The target was a PepSY domain-containing protein from Dysgonomonas.

Target sequence: MNKLHISFISMLMTLLLFSCKELTTEGLRQHIKEEITTEVAQINGVKVIDFQMVHEQGNYYNGTLTTKENGEVFVYDVIVTYDGSNYKWEIITE

Starting nanobody, numbered sequentially along the chain: QVQLQESGGGLVQAGGSLRLSCAASGITGVEVVMAWYRQTPGKQRERIAIIISEDDIKYVDSVKGRFTISRDDAKNTMYLQMNSLIPEDTAVYYCNLIVVDDDYEGTFWGRGTQVTVSS

Backbone model:
Amino acid sequence: MNKLHISFISMLMTLLLFSCKELTTEGLRQHIKEEITTEVAQINGVKVIDFQMVHEQGNYYNGTLTTKENGEVFVYDVIVTYDGSNYKWEIITE
Amino acid sequence: QVQLQESGGGLVQAGGSLRLSCAASGITGVEVVMAWYRQTPGKQRERIAIIISEDDIKYVDSVKGRFTISRDDAKNTMYLQMNSLIPEDTAVYYCNLIVVDDDYEGTFWGRGTQVTVSS
């Protein structure tokens, strides 16, 4: 019963600012899903299946990440912050 | 084509119980994860329970001990037993199904069922 050793991954995304548009919740979800998928693609036998995210309050969002890791399904909580310019995410492992 | 149909919602007095069902059609013989979400007026949808397998179930703290998620794979149906209901449980409840099979993918949502708890 081994959980994947996903290190805390903090990613500060700096947007190229030709316009100062904030990301919508769905746009943010898509960016974070892509980043997580890219990170886990480096890990043999690990696949992102699904990522859901809801705005909790203020700058905080709660994510749910579903993975398949060597044939076994895992579900993780993901803490996300976004201040309109910069975001970061952290997969919560026990 | 995968379809999810929730049922069992309605009006109930505080302290009462309801049992929600989510019947899945158009999916046979594939491995899935199922969850219940709810959305209160003016707030975002939140995951309240998720069943990964018979022995791997997660709840949010606000429903632990009061709600029980279960699944009947032969009927492709998930259930949510809701006991000791309080007015704060008033919401639209959504069924969520995630295909986790090796050769298939997809995430599906039901249309929701209203639960109203009166004091």
């Amino acid at each position: 019963m081994n959980k994947l050793h996903i290190s805390f991954i903090s990613m500060l995304m700096t947007l190229l600012l030709f316009s100062c548009k904030e990301l919508t919740t769905e746009g943010l979800r898509q960016h974070i899903k892509e980043e997580i998928t890219t990170e886990v693609a480096q890990i043999n036998g690990v696949k992102v299946i699904d990522f859901q995210m809801v705005h909790e309050q203020g700058n905080y969002y709660n994510g749910t990440l579903t993975t398949k890791e060597n044939g076994e399904v895992f579900v993780y909580d993901v803490i996300v912050t976004y201040d309109g310019s910069n975001y970061k995410w952290e997969i919560i492992t026990e | 084509q995968v379809q999810l149909q929730e049922s069992g919602g309605g009006l109930v007095q505080a302290g009462g119980s309801l049992r929600l069902s989510c019947a899945a059609s158009g999916i046979t013989g594939v491995e899935v994860v199922m969850a219940w979400y709810r959305q209160t007026p003016g707030k975002q949808r939140e995951r309240i329970a998720i069943i990964i397998s018979e022995d791997d179930i997660k709840y949010v703290d606000s429903v632990k001990g009061r709600f029980t998620i279960s699944r009947d794979d032969a009927k492709n149906t998930m259930y949510l037993q809701m006991n000791s209901l309080i007015p704060e449980d008033t919401a639209v409840y959504y069924c969520n199904l995630i295909v986790v099979d090796d050769d298939y993918e997809g995430t599906f949502w039901g249309r929701g069922t209203q639960v109203t708890v009166s004091s």

Every structure and binding outcome here came from computation, not experiment.

## Step 1: I50L and I52Q

I50L and I52Q, both in the nanobody's CDR2, were predicted to impair binding. L50 still rested against target V75. Q52 hydrogen-bonded to the backbone of target V73 but gave up isoleucine's nonpolar contacts with V73 and V75, possibly a poor trade. The starting sequence remained the working design.

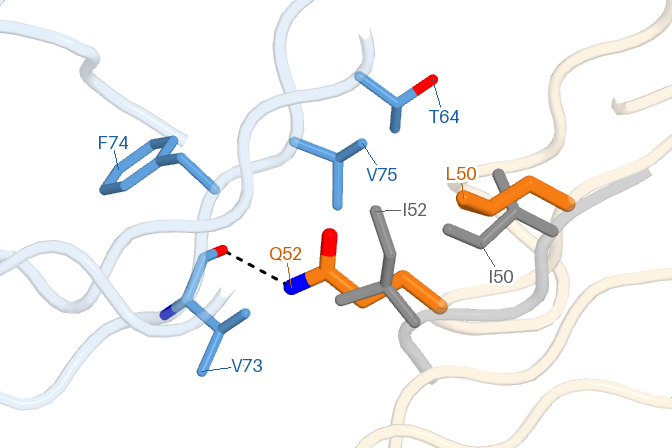
I52Q and I50L near target V73 and V75, with old side chains gray, new ones orange and target residues blue. Here and below, any dashes link polar atoms that lie close in one sampled model; the text counts only contacts that most of the models share.

## Step 2: V100I and T107N

With V100I and T107N in CDR3, predicted binding was weaker, and the complex could not be modelled reliably. V100 had touched target V73 and formed a backbone hydrogen bond to target K68, while T107 had hydrogen-bonded to target D50. Either replacement may have disturbed these anchors, and neither was kept.

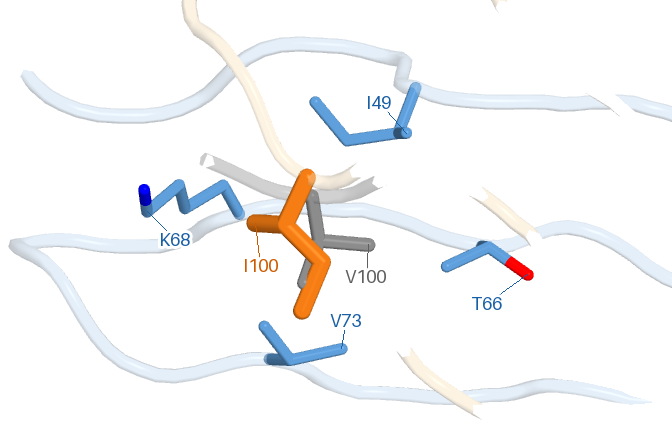
V100I beside target I49, T66, K68 and V73.

## Step 3: I50F, V99W and V100F

The variant carrying I50F, V99W and V100F was predicted to bind worse and was dropped. Its placement was uncertain. Three aromatic rings may have been too bulky where smaller side chains had met target V75, I49 (only faintly) and V73, respectively.

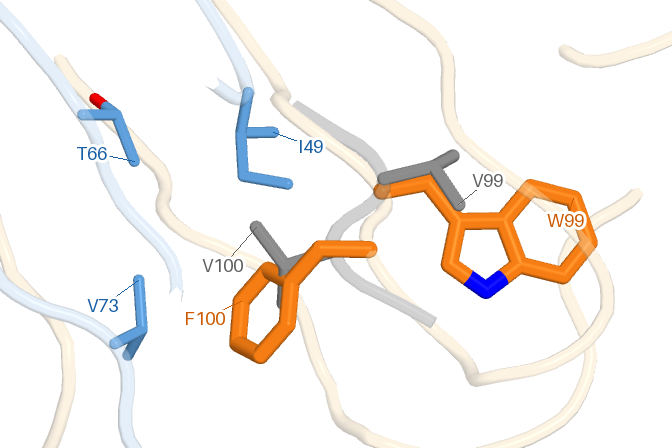
V100F and V99W near target I49, T66 and V73.

## Step 4: I52W and K58M

I52W and K58M in CDR2 were predicted to improve binding, and both entered the working design. W52 kept the contacts with target V73 and V75, while M58 touched target D77 as well as V75. Binder E31 and V100 gained contacts with target V73 and I49, respectively. Broader coverage of this hydrophobic surface plausibly helped.

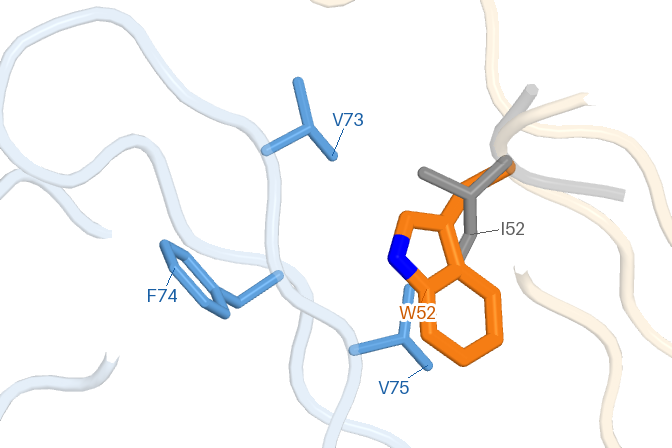
I52W beside target V73, F74 and V75.

## Step 5: V100S and D101Y

Predicted binding was far weaker with V100S and D101Y in CDR3, so both were discarded. No dependable binding arrangement emerged. D101 had only grazed target K68, but V100 had nestled against target I49 and V73, a role that small, polar serine would probably fill poorly.

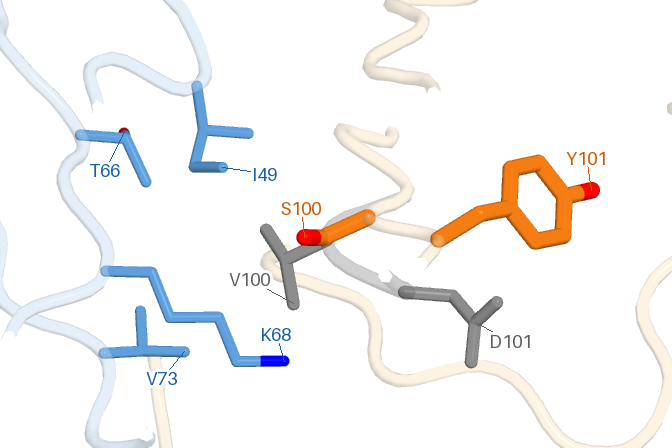
V100S and D101Y, overlaid on the earlier pose, near target I49, K68 and V73.

## Step 6: I50L, D101N and D102Y

I50L, D101N and D102Y were predicted to impair binding severely and were set aside. The nanobody's position became uncertain. Two negative charges had left CDR3, including the one through which D102 paired with target K68, which may explain the decline.

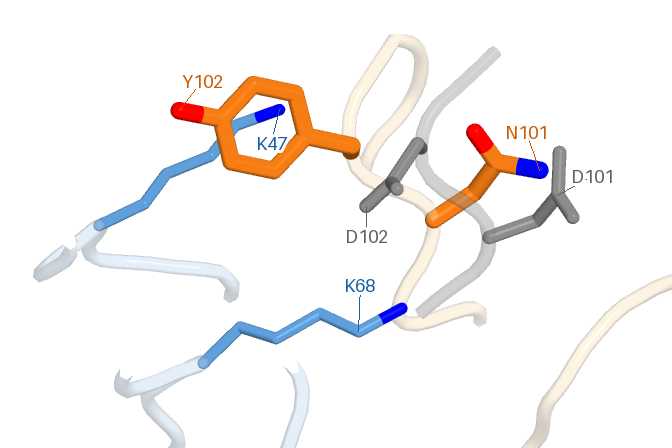
D102Y and D101N, overlaid on the earlier pose, near target K47 and K68.

## Step 7: M58K and T107P

With M58K and T107P, the nanobody was predicted to bind better, and this became the working design. The restored K58 formed a salt bridge with target D77. P107 lay against target Q52, replacing threonine's contacts with target D50, and may have stiffened CDR3.

New hydrogen bonds joined binder W52 to the target V73 backbone and binder N96 to target Q52. Binder R47 lost its close fit against target T64, V100 exchanged its hydrogen bond to target K68 for packing, and D102 switched from target K68 to K47. With so much rearranged, neither replacement could take sole credit.

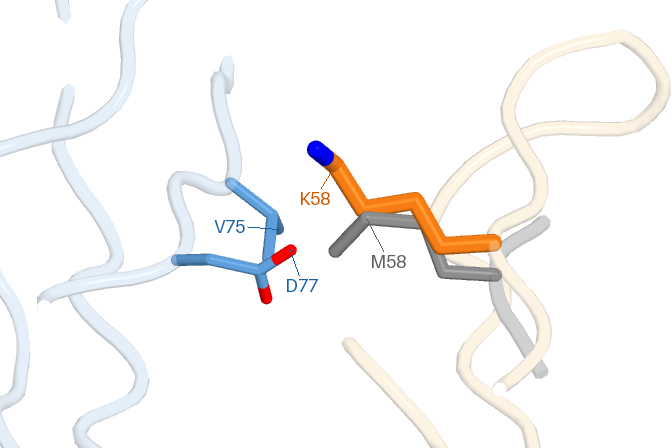
M58K beside target V75 and D77.

## Step 8: D56T and I98L

D56T in CDR2 and I98L in CDR3 made predicted binding much weaker and were not retained. Position 56 made no lasting contact either way. L98 reached target T66 as well as D50, and framework Q44 gained contacts with target T25 and H55. However, the binder's E31, N96 and V100 lost contacts with target V73, Q52 and I49, respectively, suggesting a shifted fit.

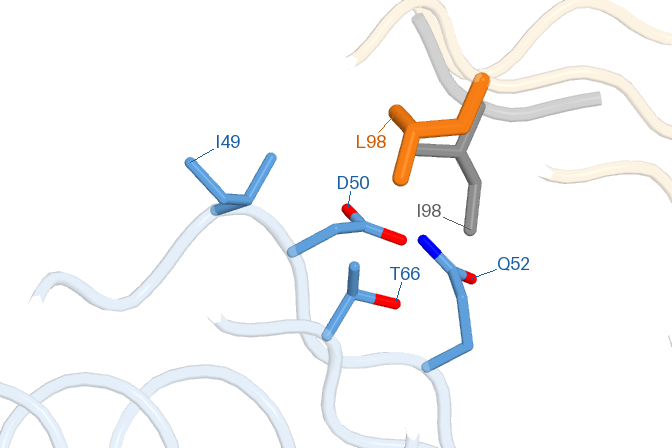
I98L among target I49, D50, Q52 and T66.

## Step 9: W52Y and D102Y

The W52Y and D102Y variant was predicted to bind far worse and was abandoned. It could not be placed with confidence. It lacked both the tryptophan covering target V73 and V75 and the charge pairing with target K47, and either loss could have mattered.

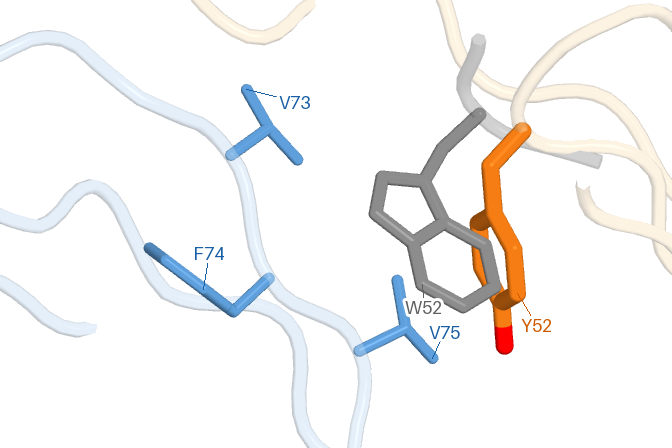
W52Y beside target V73, F74 and V75.

## Step 10: V33K and P107Y

V33K in CDR1 and P107Y in CDR3 were predicted to impair binding greatly, leaving the working design unchanged. The modelled complex was unreliable. Lysine brought charge where valine had brushed target T66, V73 and V75, and tyrosine may have been too large for proline's place against target Q52.

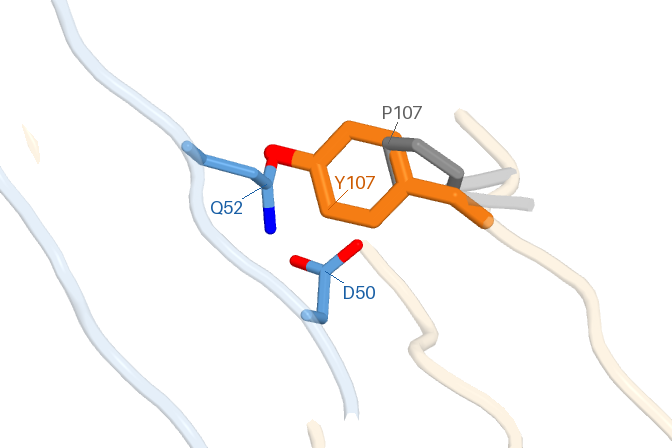
P107Y, overlaid on the earlier pose, near target D50 and Q52.

## Step 11: W52I and D56R

With W52I and D56R, predicted binding was far weaker, and neither was adopted. I52 touched target V73, F74 and V75 but lost tryptophan's hydrogen bond. R56 bonded to the target V73 backbone and formed a salt bridge with target E72, while binder I50 and K58 gained contacts with target V75. These added contacts did not explain the outcome.

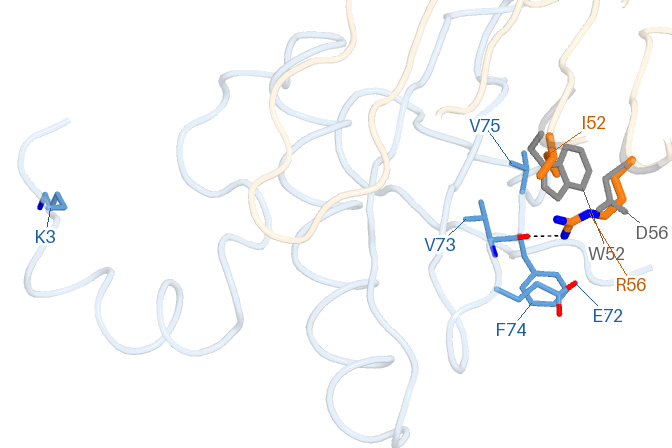
W52I and D56R near target E72, V73, F74 and V75.

## Step 12: E31M and W52Y

E31M in CDR1 and W52Y in CDR2 were predicted to impair binding sharply and were rejected. M31 still touched target V73. So did Y52, but without tryptophan's hydrogen bond or its contact with target V75. Binder K58 picked up V75, while P107 lost target Q52. Tyrosine may have been an incomplete substitute for the larger ring.

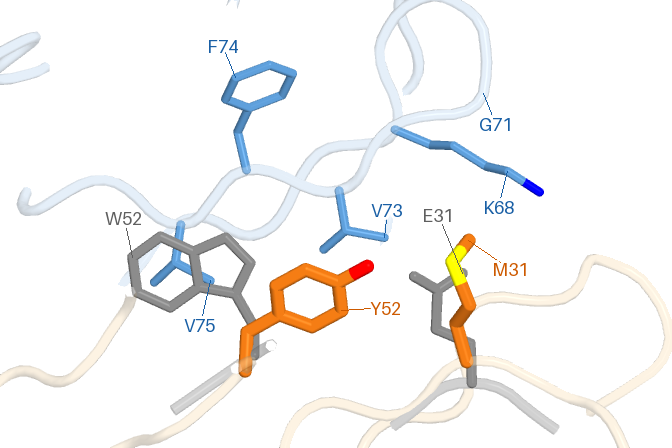
W52Y and E31M near target K68, V73 and V75.

## Step 13: V30L, I98V and D101A

Predicted binding was stronger with V30L, I98V and D101A, and all three joined the working design. Position 30 in CDR1 still had no persistent target contact. V98 stayed against target D50, A101 lightly touched target I49, and binder V33 settled against target V75. The smaller CDR3 side chains may have allowed a closer fit.

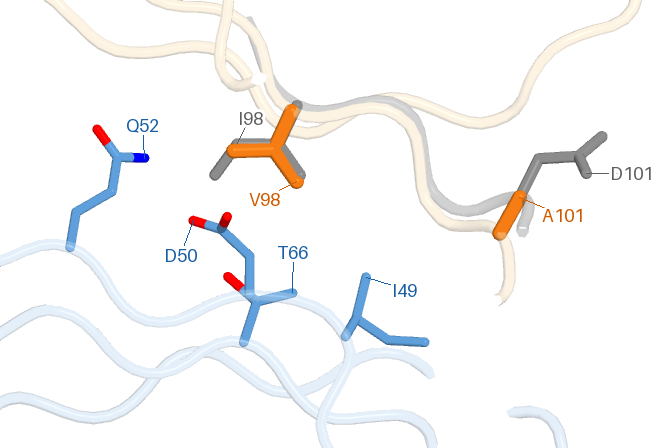
I98V and D101A near target I49, D50, Q52 and T66.

## Step 14: D102L and P107V

Carrying D102L and P107V, the nanobody was predicted to bind much worse, so neither stayed. Its orientation was unresolved. Leucine could not form the salt bridge with target K47, and valine lacked the backbone constraint of the proline beside target Q52.

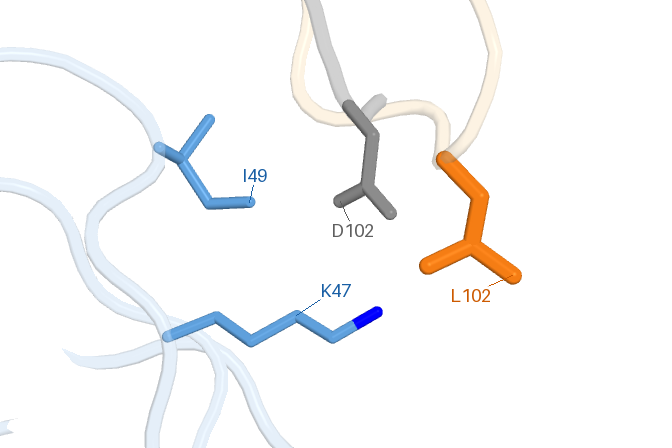
D102L, overlaid on the earlier pose, near target K47 and I49.

## Step 15: I50D, W52F and V98T

I50D, W52F and V98T left predicted binding far weaker and were discarded. The nanobody sat differently, with T98 against target V75 instead of D50. Binder D50 lost isoleucine's contact with V75, and F52 retained only the packing against target V73. A charge facing this hydrophobic patch was probably unfavorable.

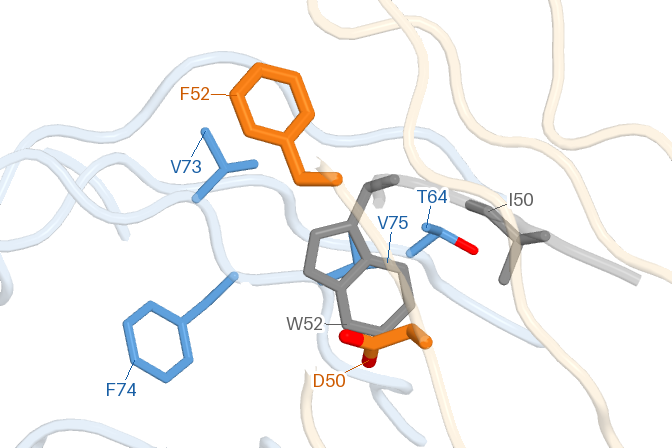
W52F and I50D near target T64, V73 and V75.

## Step 16: W52I and V100P

W52I and V100P were predicted to impair binding substantially and were not carried forward. P100 kept target I49 and V73 and traded packing against target K68 for a backbone hydrogen bond. I52 still touched target V73 and V75, but its side chain could not hydrogen-bond, and binder V33 lost V75. Removing tryptophan may again have been costly.

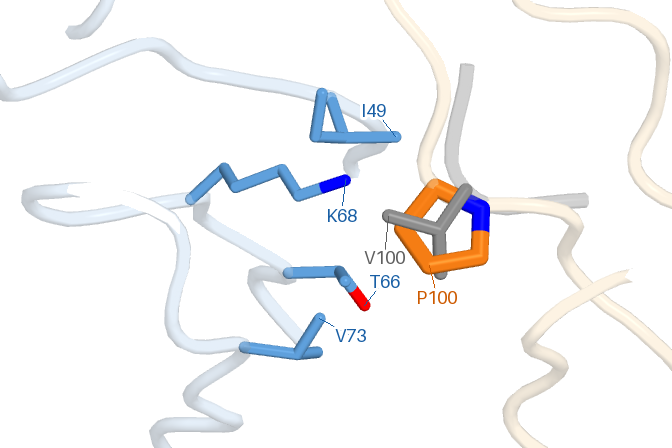
V100P among target I49, T66, K68 and V73.

## Step 17: V98L, A101G and D102N

With V98L, A101G and D102N in CDR3, predicted binding was much weaker, and the working design stood. No trustworthy arrangement was found. Asparagine removed the charge facing target K47, leucine added bulk beside target D50, and glycine may have loosened the loop.

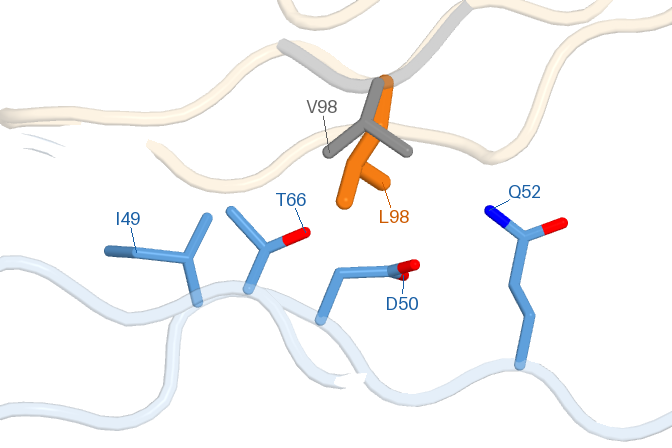
V98L, overlaid on the earlier pose, near target I49, D50, Q52 and T66.

## The final design

The best design came from step 13 and carried V30L, I52W, I98V, D101A and T107P. It was predicted to bind far better than the start, with a confidently modelled interface.

Final sequence: QVQLQESGGGLVQAGGSLRLSCAASGITGLEVVMAWYRQTPGKQRERIAIIWSEDDIKYVDSVKGRFTISRDDAKNTMYLQMNSLIPEDTAVYYCNLVVVADDYEGPFWGRGTQVTVSS

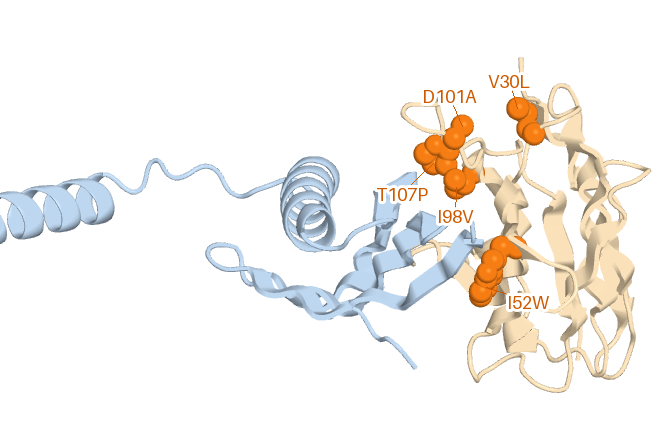
The final complex, with the target pale blue, the binder pale orange and side chains differing from the start as orange spheres.

## What the predictions favored

The predictions favored nonpolar cover for the target's exposed strands. Binder V33, I50 and W52 met target V75, and V100 met target I49, K68 and V73. Tryptophan at binder position 52 combined a broad ring with a hydrogen bond to the target V73 backbone. Compact side chains suited CDR3, with V98 against target D50 and P107 against target Q52.

Complementary charges surrounded this patch: binder E31 paired with target K68, D102 with target K47, and both R47 and K58 with target D77. Binder R47 and N96 added hydrogen bonds to target T64 and Q52, respectively, and Q44 rested against target H55.

Predicted binding was weaker in every variant that replaced binder I50, W52, V100, D102 or P107, put leucine at 98, or introduced a charge at 33. Because replacements always came in groups, these were patterns rather than isolated effects, but they argued against shrinking the tryptophan, neutralizing D102 or putting charge against the target's valines.